# Shaping a minibinder against an HD superfamily phosphohydrolase

The target is a metal-dependent HD superfamily phosphohydrolase from Flavobacteriales, or possibly one domain of it. Its site combines an exposed, tyrosine-rich loop, several neighbouring loops and a hydrophobic patch formed by helices.

Target sequence: MLKQIFTTLLSNYTQDSDYIESLWSDISKQHHKKTRYYHNLSHLDYLYHNLVEVKNKIKDWDMVLFALFYHDYTYNVLKQDNEEQSAKKAIAVLNSLSIDKNRIILCSDMILATKGHNNSESSDINYFTDADLSILGSSWKNYETYYKNVRKEYKYYPNFMYNKGRIKVLNHFIHMPAIFKSEYFYKKFEEKAKENLQQEIDLLSN

The starting design, an 81-residue minibinder: MKSSDLLSKEEKRKIGRQIKEDFGVEPDMPLDEDVPADSPPGKLLRLLRDFARAEGDEDKEEEIFEKILDLLEEHPPENII

Predicted starting complex, target first:
């Protein structure tokens, strides 16, 4: 499914089918790494299905799709520049496709925005980051599976270091005026997300 | 000041046992050839193997444990989302 979506997207910008296949093979390789318990193709698929629900409100659908496929391209828990390196990869690919510079900047800004998930002046960026966070507002069962999988990705860290960092992230979101910036995602996910985040904080604090 | 300086000997031993258990660390554990040795993950894997190999030598275990914690502090977990 994702391979077909990617291939269709790339065919709008190049007829080089060997190049398209090589780009997909590279994306697939990164997202199949054994250390990726959450940040894998299942995450991209969930993100895609949430974005489809607001596709009619997105101004540059193709740049949102490129951000989807590349935003977690680099994911190493011992590094602090994953988003920057992922954006650099996306920029290189988009340049190779002769895509307009302003659209490349939009895609790069979407990827970089996943670092803090702060409000943006661009509605497309807010839709993208909202969809990226939609797991937070899922059922408790799905939220619990998510954070346990993220814990496995951080297996190199003892509990006292992991818990400190995780609580910091959970508090970051809880203290936002709104986790979700768009009307659609706010109505659908905000209340449950705050409940889930607080429940995880309570578990980590006891 | 290092985080390890804030830990008692009992706390260090508990964390050390937890690290060995969580990672399945053994003296002969294989290293992932695709992970560069000079990268933070590569350095960590080698320190974990050395930690397992030092079992029974408390001074060496503590030395390697301190190096593991130093490496993790250089790369604190951020943006855990």
């Amino acid at each position: 499914m994702l391979k077909q979506i990617f291939t269709t997207l790339l065919s709008n910008y190049t007829q080089d089918s060997d190049y398209i296949e090589s780009l997909w093979s590279d994306i697939s390789k990164q997202h199949h790494k054994k250390t990726r318990y959450y940040h894998n193709l299942s995450h991209l698929d969930y993100l895609y299905h949430n974005l489809v629900e607001v596709k009619n409100k997105i101004k540059d659908w193709d740049m949102v799709l490129f951000a989807l496929f590349y935003h977690d391209y680099t994911y190493n828990v011992l590094k602090q520049d994953n988003e920057e390196q992922s954006a650099k990869k996306a920029i290189a690919v988009l340049n190779s496709l002769s895509i307009d510079k302003n659209r490349i900047i939009l895609c790069s800004d979407m990827i970089l925005a996943t670092k803090g998930h702060n409000n943006s002046e661009s509605s497309d960026i807010n839709y993208f980051t909202d969809a990226d966070l939609s797991i937070l507002g899922s059922s408790w069962k799905n939220y619990e599976t998510y954070y346990k999988n993220v814990r496995k990705e951080y297996k190199y860290y003892p509990n006292f270091m992991y818990n400190k960092g995780r609580i910091k992230v959970l508090n970051h979101f809880i203290h936002m005026p709104a986790i979700f910036k768009s009307e659609y995602f706010y109505k659908k996910f905000e209340e449950k997300a705050k409940e889930n985040l607080q429940q995880e904080i309570d578990l980590l604090s006891n | 000041m290092k985080s390890s300086d804030l830990l008692s000997k009992e706390e260090k031993r508990k964390i050390g046992r937890q690290i060995k258990e969580d990672f399945g660390v053994e003296p002969d554990m294989p290293l992932d050839e695709d992970v560069p040795a000079d990268s933070p993950p590569g350095k960590l894997l080698r320190l974990l193997r050395d930690f397992a190999r030092a079992e029974g030598d408390e001074d060496k275990e503590e030395e390697i444990f301190e190096k593991i914690l130093d490496l993790l502090e250089e790369h604190p977990p951020e943006n855990i989302i």

The binder's three helices gather around the target stretch from Lys155 to Met161, with helix 2 also touching target Leu78. Its C-terminal tail extends to the hydrophobic patch. All structures and outcomes here are computed from predicted interfaces, and none is measured. Each round alters the best design so far and is compared with it.

## The helices around the target's tyrosine-rich loop

Round 1 makes L72I, which comes out behind in the prediction and is dropped. In binder helix 3, Leu72 rests against target Tyr157 and Met161. Isoleucine branches closer to the backbone and may fit less well, but the variant cannot be placed reliably on the target, so its contacts offer no explanation.

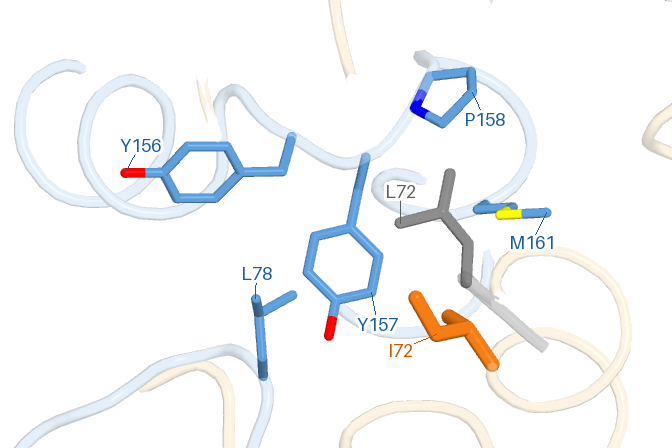
L72I near target Tyr157 and Met161, with the old side chain gray, the new one orange and target residues blue. Here and below, any dashes link polar atoms that lie close in one sampled model; a bond that most other predictions lack is treated as absent in the text.

With I19Q+P41E in round 2, predicted affinity rises, and both mutations are kept. In binder helix 1, Ile19 has no lasting contact, whereas Gln19 hydrogen-bonds to the backbone of target Tyr156. In helix 2, Pro41 lies against target Leu78, whereas Glu41 hydrogen-bonds to Tyr156. Either new polar contact could account for the gain.

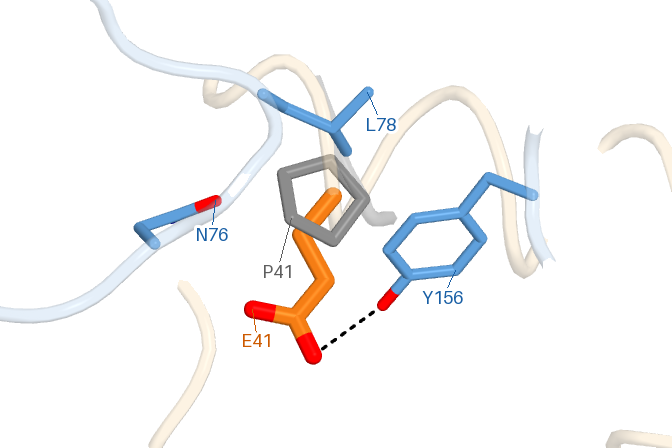
P41E with target Asn76, Leu78 and Tyr156.

Round 3, D22Y, is predicted to be advantageous and is carried forward. Binder Asp22, in helix 1, only grazes target Lys155, and tyrosine merely brushes Lys155 and Arg151. The benefit may be indirect: binder Gln19 adds a hydrogen bond to the Lys155 backbone and contact with target Pro158, while binder Glu41 switches its hydrogen bond from target Tyr156 to Asn76.

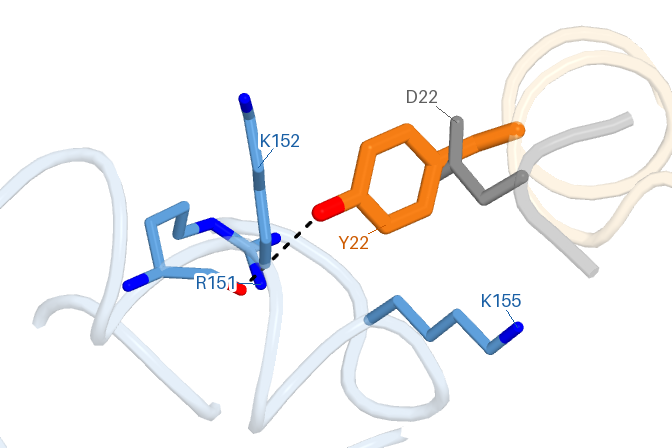
D22Y near target Arg151 and Lys155, with the old binder laid onto the new pose.

L69Y, in round 4, is far less likely to bind, by the model, so leucine stays. Both side chains reach from helix 3 to target Phe160 and Met161. However, binder Ile15 loses target Pro158 and Phe160, and binder Gln19 loses its bond to target Lys155. The larger ring probably displaces helix 1.

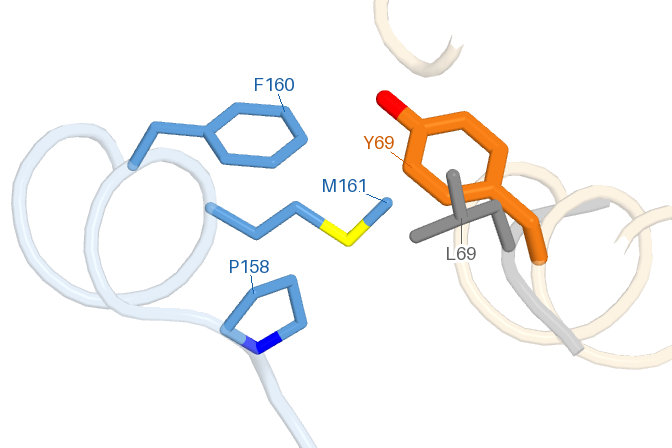
L69Y beside target Pro158, Phe160 and Met161.

Round 5 tries L44T, and predicted affinity falls sharply. Binder Leu44, in helix 2, spans target Leu78 and Tyr156, while threonine reaches only Tyr156. Binder Gln19 also slips off target Pro158. A shorter, more polar side chain seems unable to bridge the two target loops, and leucine is retained.

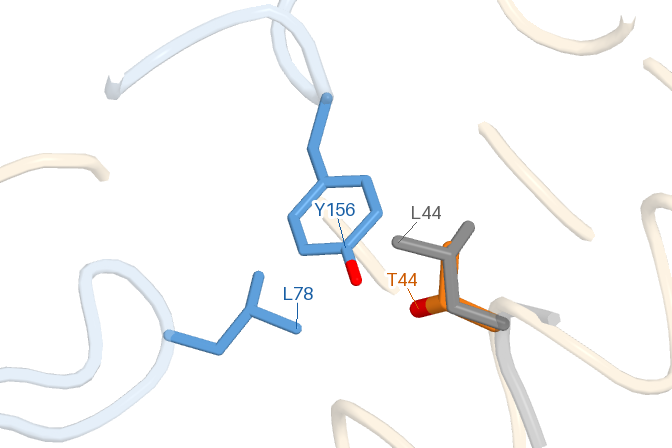
L44T with target Leu78 and Tyr156.

## The binder's terminal loops and supporting helices

In round 6, P77F comes out far behind in the prediction and is discarded. Pro77, in the binder's tail, nestles against target Tyr154 and Tyr157. Phenylalanine keeps these partners and adds Met161, Tyr162 and Gly165, but binder Gln19, Leu44 and Leu48 lose their links to target Lys155, Leu78 and Tyr156, respectively. Extra local contact apparently comes at the expense of the helices.

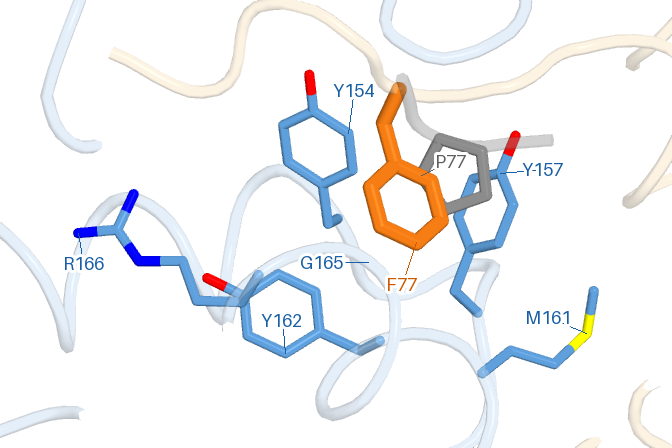
P77F among target Tyr154, Tyr157, Met161 and Tyr162.

Round 7 combines L45A+E73V+P77M, a set predicted to be severely damaging, and none is kept. Binder Met77 reaches beyond proline's partners to target Met161 and Tyr162, and binder Gln19 again loses its bond to target Lys155. In the binder's helices, Ala45 gives up a faint touch on target Tyr156, and Val73 has less contact with Met161 than glutamate does. Replacing proline is a plausible cause, though the effects cannot be separated.

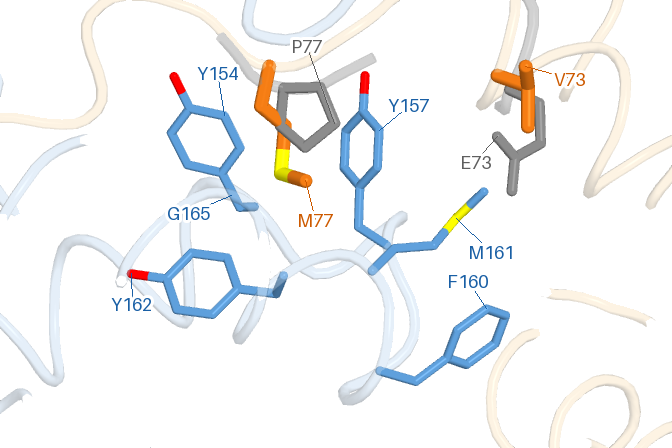
P77M and E73V near target Tyr154, Tyr157, Met161 and Tyr162.

Predicted affinity falls with L44M+L69M+I80M in round 8, and the set is dropped. Binder Met44 keeps leucine's partners, Met69 exchanges target Phe160 and Met161 for Pro158, and Met80 in the tail adds target Val169. Binder Tyr22 and Glu78 gain contacts, but Ile15 and Gln19 lose some of their hold on the target loop. As in round 4, changing position 69 may unsettle helix 1.

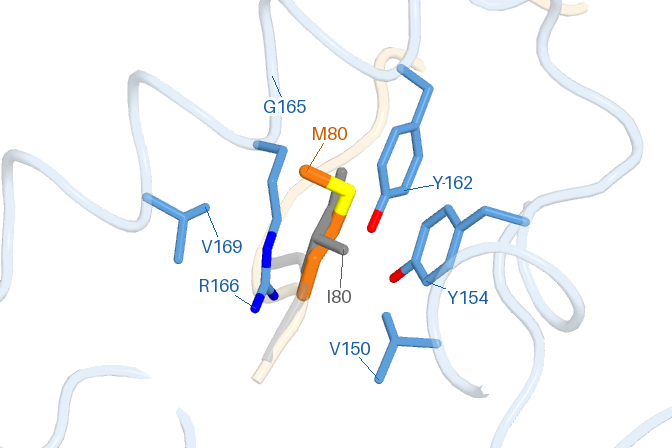
I80M among target Tyr154, Tyr162, Arg166 and Val169.

Round 9 introduces S3V, which the model finds less likely to bind. In the binder's N-terminal loop, Ser3 touches target Phe160 and hydrogen-bonds to Lys164. Valine keeps the former contact but has no hydroxyl for the latter. That loss may explain the result, along with binder Glu41 and Leu44 leaving target Leu78. Serine stays.

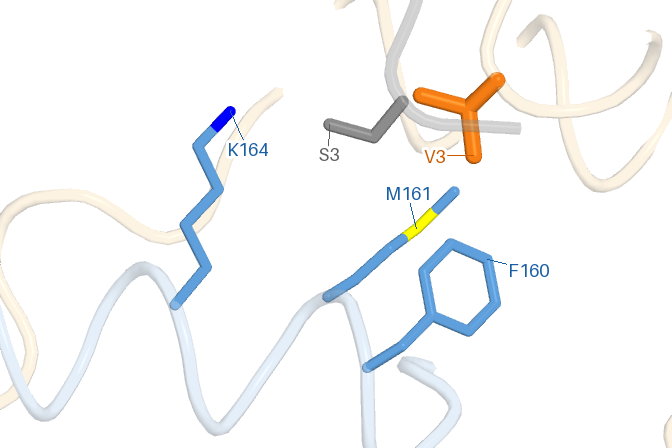
S3V beside target Phe160 and Lys164.

P77S, in round 10, brings a steep fall in predicted affinity and is set aside. Serine still meets target Tyr154 and Tyr157, yet binder Gln19 loses target Lys155 and Pro158, and binder Leu44 loses target Leu78. Since small and large replacements both fare poorly, proline's ring probably matters by restricting the shape of the tail's backbone.

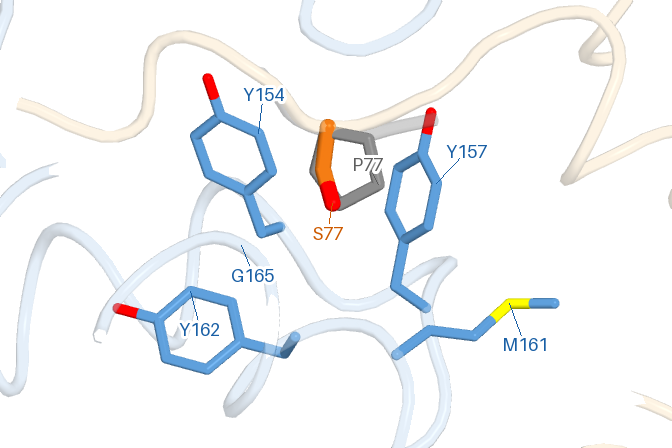
P77S with target Tyr154 and Tyr157.

Round 11, I80S, is predicted to be tolerated, with no clear gain, so isoleucine remains. Binder Ile80 lies against target Tyr154, Tyr162, Gly165 and Arg166. Serine rests only on the tyrosines but preserves the hydrogen bond from its own backbone to Arg166. That bond, with new contacts such as binder Pro77 on target Tyr162, may cushion the loss of bulk.

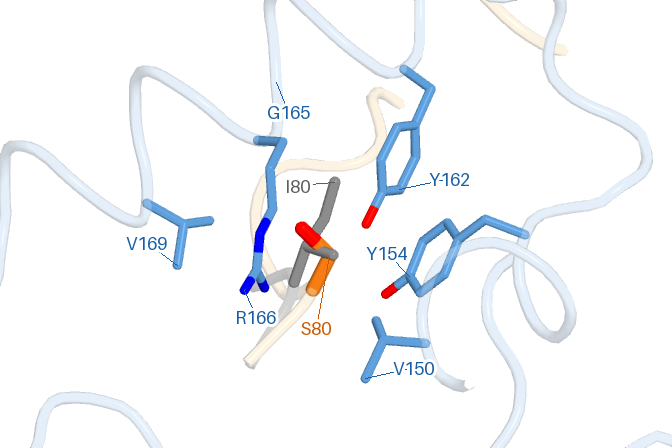
I80S among target Tyr154, Tyr162, Gly165 and Arg166.

In round 12, Y22D+P76Y+I81S lands far behind in the prediction and is not kept. Binder Ile81 sits against target Leu133, Leu136, Val169 and Phe173, with its backbone bonded to His39. Serine trades all this for a backbone bond to target Tyr146. Binder Tyr76 keeps proline's backbone bond to target Gln80 and adds contacts with Tyr157, Met161 and Gly165, while Y22D undoes the mutation from round 3. Any of the three could contribute.

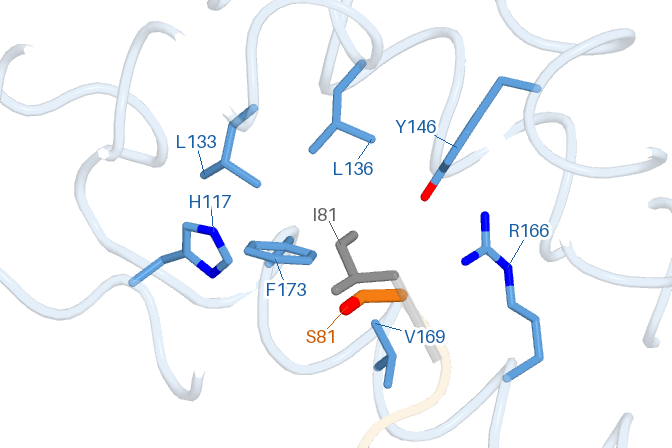
I81S with target Leu133, Leu136, Tyr146, Val169 and Phe173.

## Around target Tyr156 and the flanking contacts

Round 13 makes L48Y, which is more likely to bind, by the model, and joins the best design so far. Binder Leu48, in helix 2, leans on target Tyr156, whereas tyrosine hydrogen-bonds to that residue's backbone. Binder Glu41 also moves its bond from target Asn76 back to Tyr156. A ring tipped with a hydroxyl seems well suited to an aromatic loop with accessible backbone.

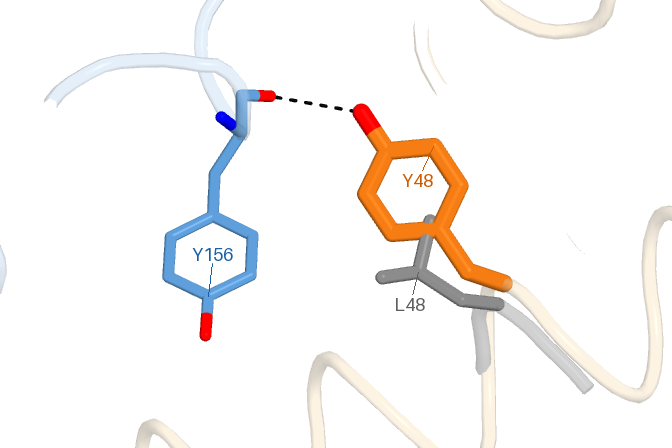
L48Y beside target Tyr156.

E26D+H75N leaves predicted affinity about level in round 14 and is not adopted. Neither acid at binder loop position 26 has a lasting target contact. In the binder's tail, Asn75 loses histidine's hydrogen bond to the backbone of target Leu78, but still touches that residue and bonds through its own backbone to target Tyr157. The lost bond appears dispensable.

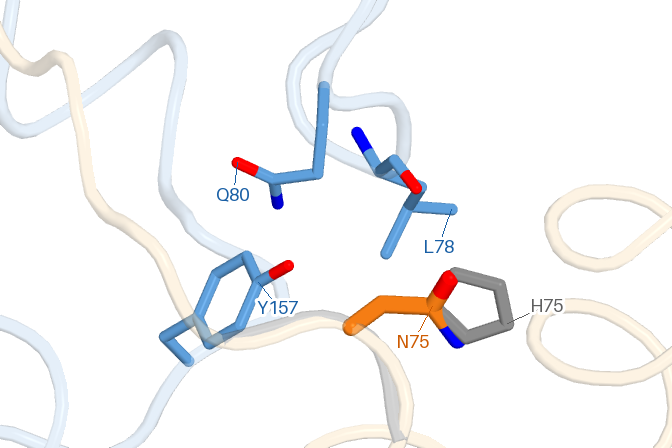
H75N near target Leu78, Gln80 and Tyr157.

Round 15, P40A+E41S+I81T, comes out roughly even in the prediction, leaving the best design so far unchanged. Binder Ala40 meets target Leu78 more fully than proline does, while Ser41 gives up glutamate's bond to target Tyr156. Binder Thr81 retains only target Phe173 among isoleucine's partners. Full coverage of the hydrophobic patch may be unnecessary, or the accompanying mutations may mask a cost.

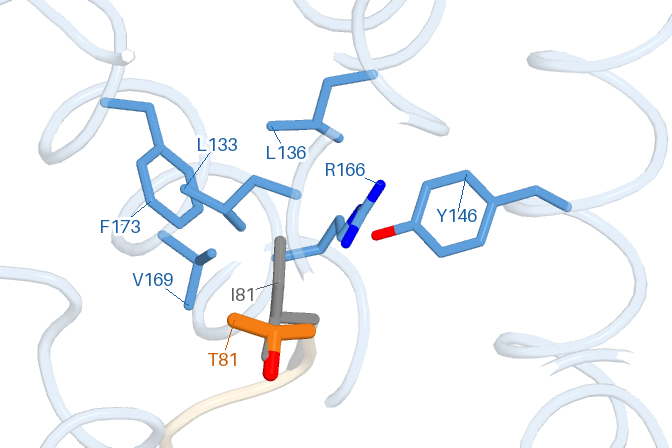
I81T with target Leu133, Leu136, Val169 and Phe173.

Q19I, in round 16, is predicted to be strongly damaging, so glutamine stays. Binder Gln19 hydrogen-bonds to the backbone of target Lys155 and Tyr156 and rests on Pro158, and isoleucine keeps none of this. The reversal isolates one mutation from round 2 and supports its importance in this background, probably because an amide can pair with backbone groups as a hydrocarbon cannot.

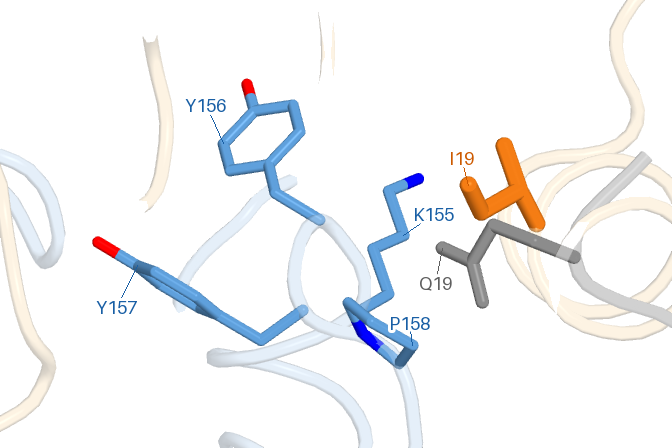
Q19I beside target Lys155, Tyr156 and Pro158.

With I15V+F23I+L45Q in round 17, predicted affinity rises, and all three are carried forward. In binder helix 1, Val15 keeps target Pro158 but loses Phe160, and Ile23 meets target Lys155 and Tyr156 as phenylalanine does. In helix 2, Gln45 hydrogen-bonds to Tyr156 where leucine makes only nonpolar contact, and binder Glu41 releases its bond there. Glutamine may be the better partner, but no variant tests it alone.

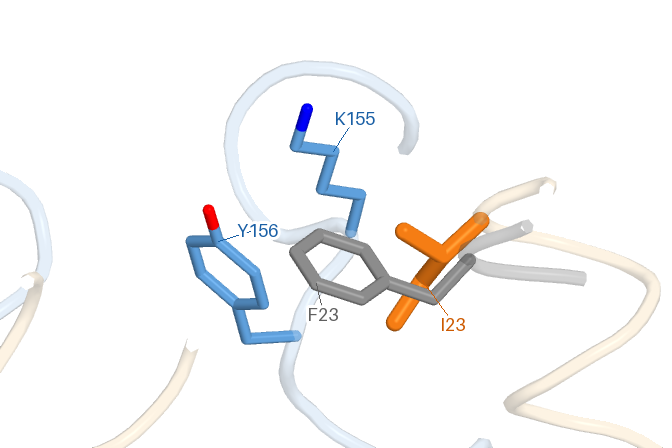
F23I beside target Lys155 and Tyr156.

Round 18 makes E73D, which comes out ahead in the prediction and is kept. In this background, binder Glu73 in helix 3 only skims target Met161, as does aspartate. The side chain shortens with its charge intact, and the contacts do not explain the gain.

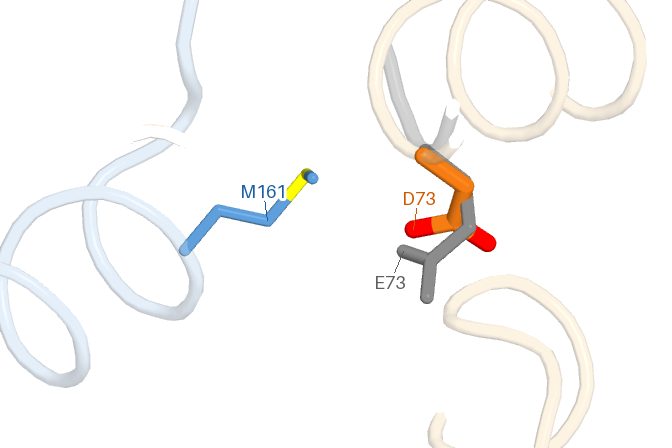
E73D near target Met161.

## The interface as a whole

The best design overall carries I15V+I19Q+D22Y+F23I+P41E+L45Q+L48Y+E73D. It comes out far ahead of the start in the prediction, with a confidently modelled interface.

Final sequence: MKSSDLLSKEEKRKVGRQQKEYIGVEPDMPLDEDVPADSPEGKLQRLYRDFARAEGDEDKEEEIFEKILDLLDEHPPENII

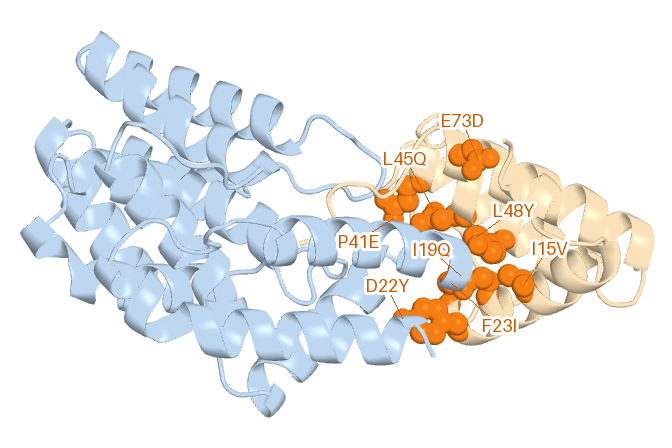
The whole final complex, with the target pale blue, the binder pale orange and side chains that differ from the start as orange spheres.

The predictions favor a binder that surrounds the target's Lys155 to Pro158 loop with both hydrogen bonds and close packing. On the binder, glutamine at 19 and tyrosine at 48 reach the loop's backbone, and glutamine at 45, supported only as part of a set, bonds to target Tyr156. Tyrosine at binder position 22 and aspartate at 73 are also preferred, though their own contacts say little about why.

For the binder's nonpolar contacts, the model favors leucine at 44 between target Leu78 and Tyr156, at 69 against target Phe160, and at 72 against target Tyr157 and Met161. In the binder's loops it favors serine at 3 and, strongly, proline at 77. Binder Ile80 and Ile81 cover the target's helical patch, with some latitude: serine is tolerated at 80, as is threonine at 81 within one combination.

The predictions argue against replacing binder Pro77, removing the amide at 19, putting a short polar residue at 44 or placing a bulky ring at 69. Added contact in the tail tends not to pay when the helices lose their hold on the target loop.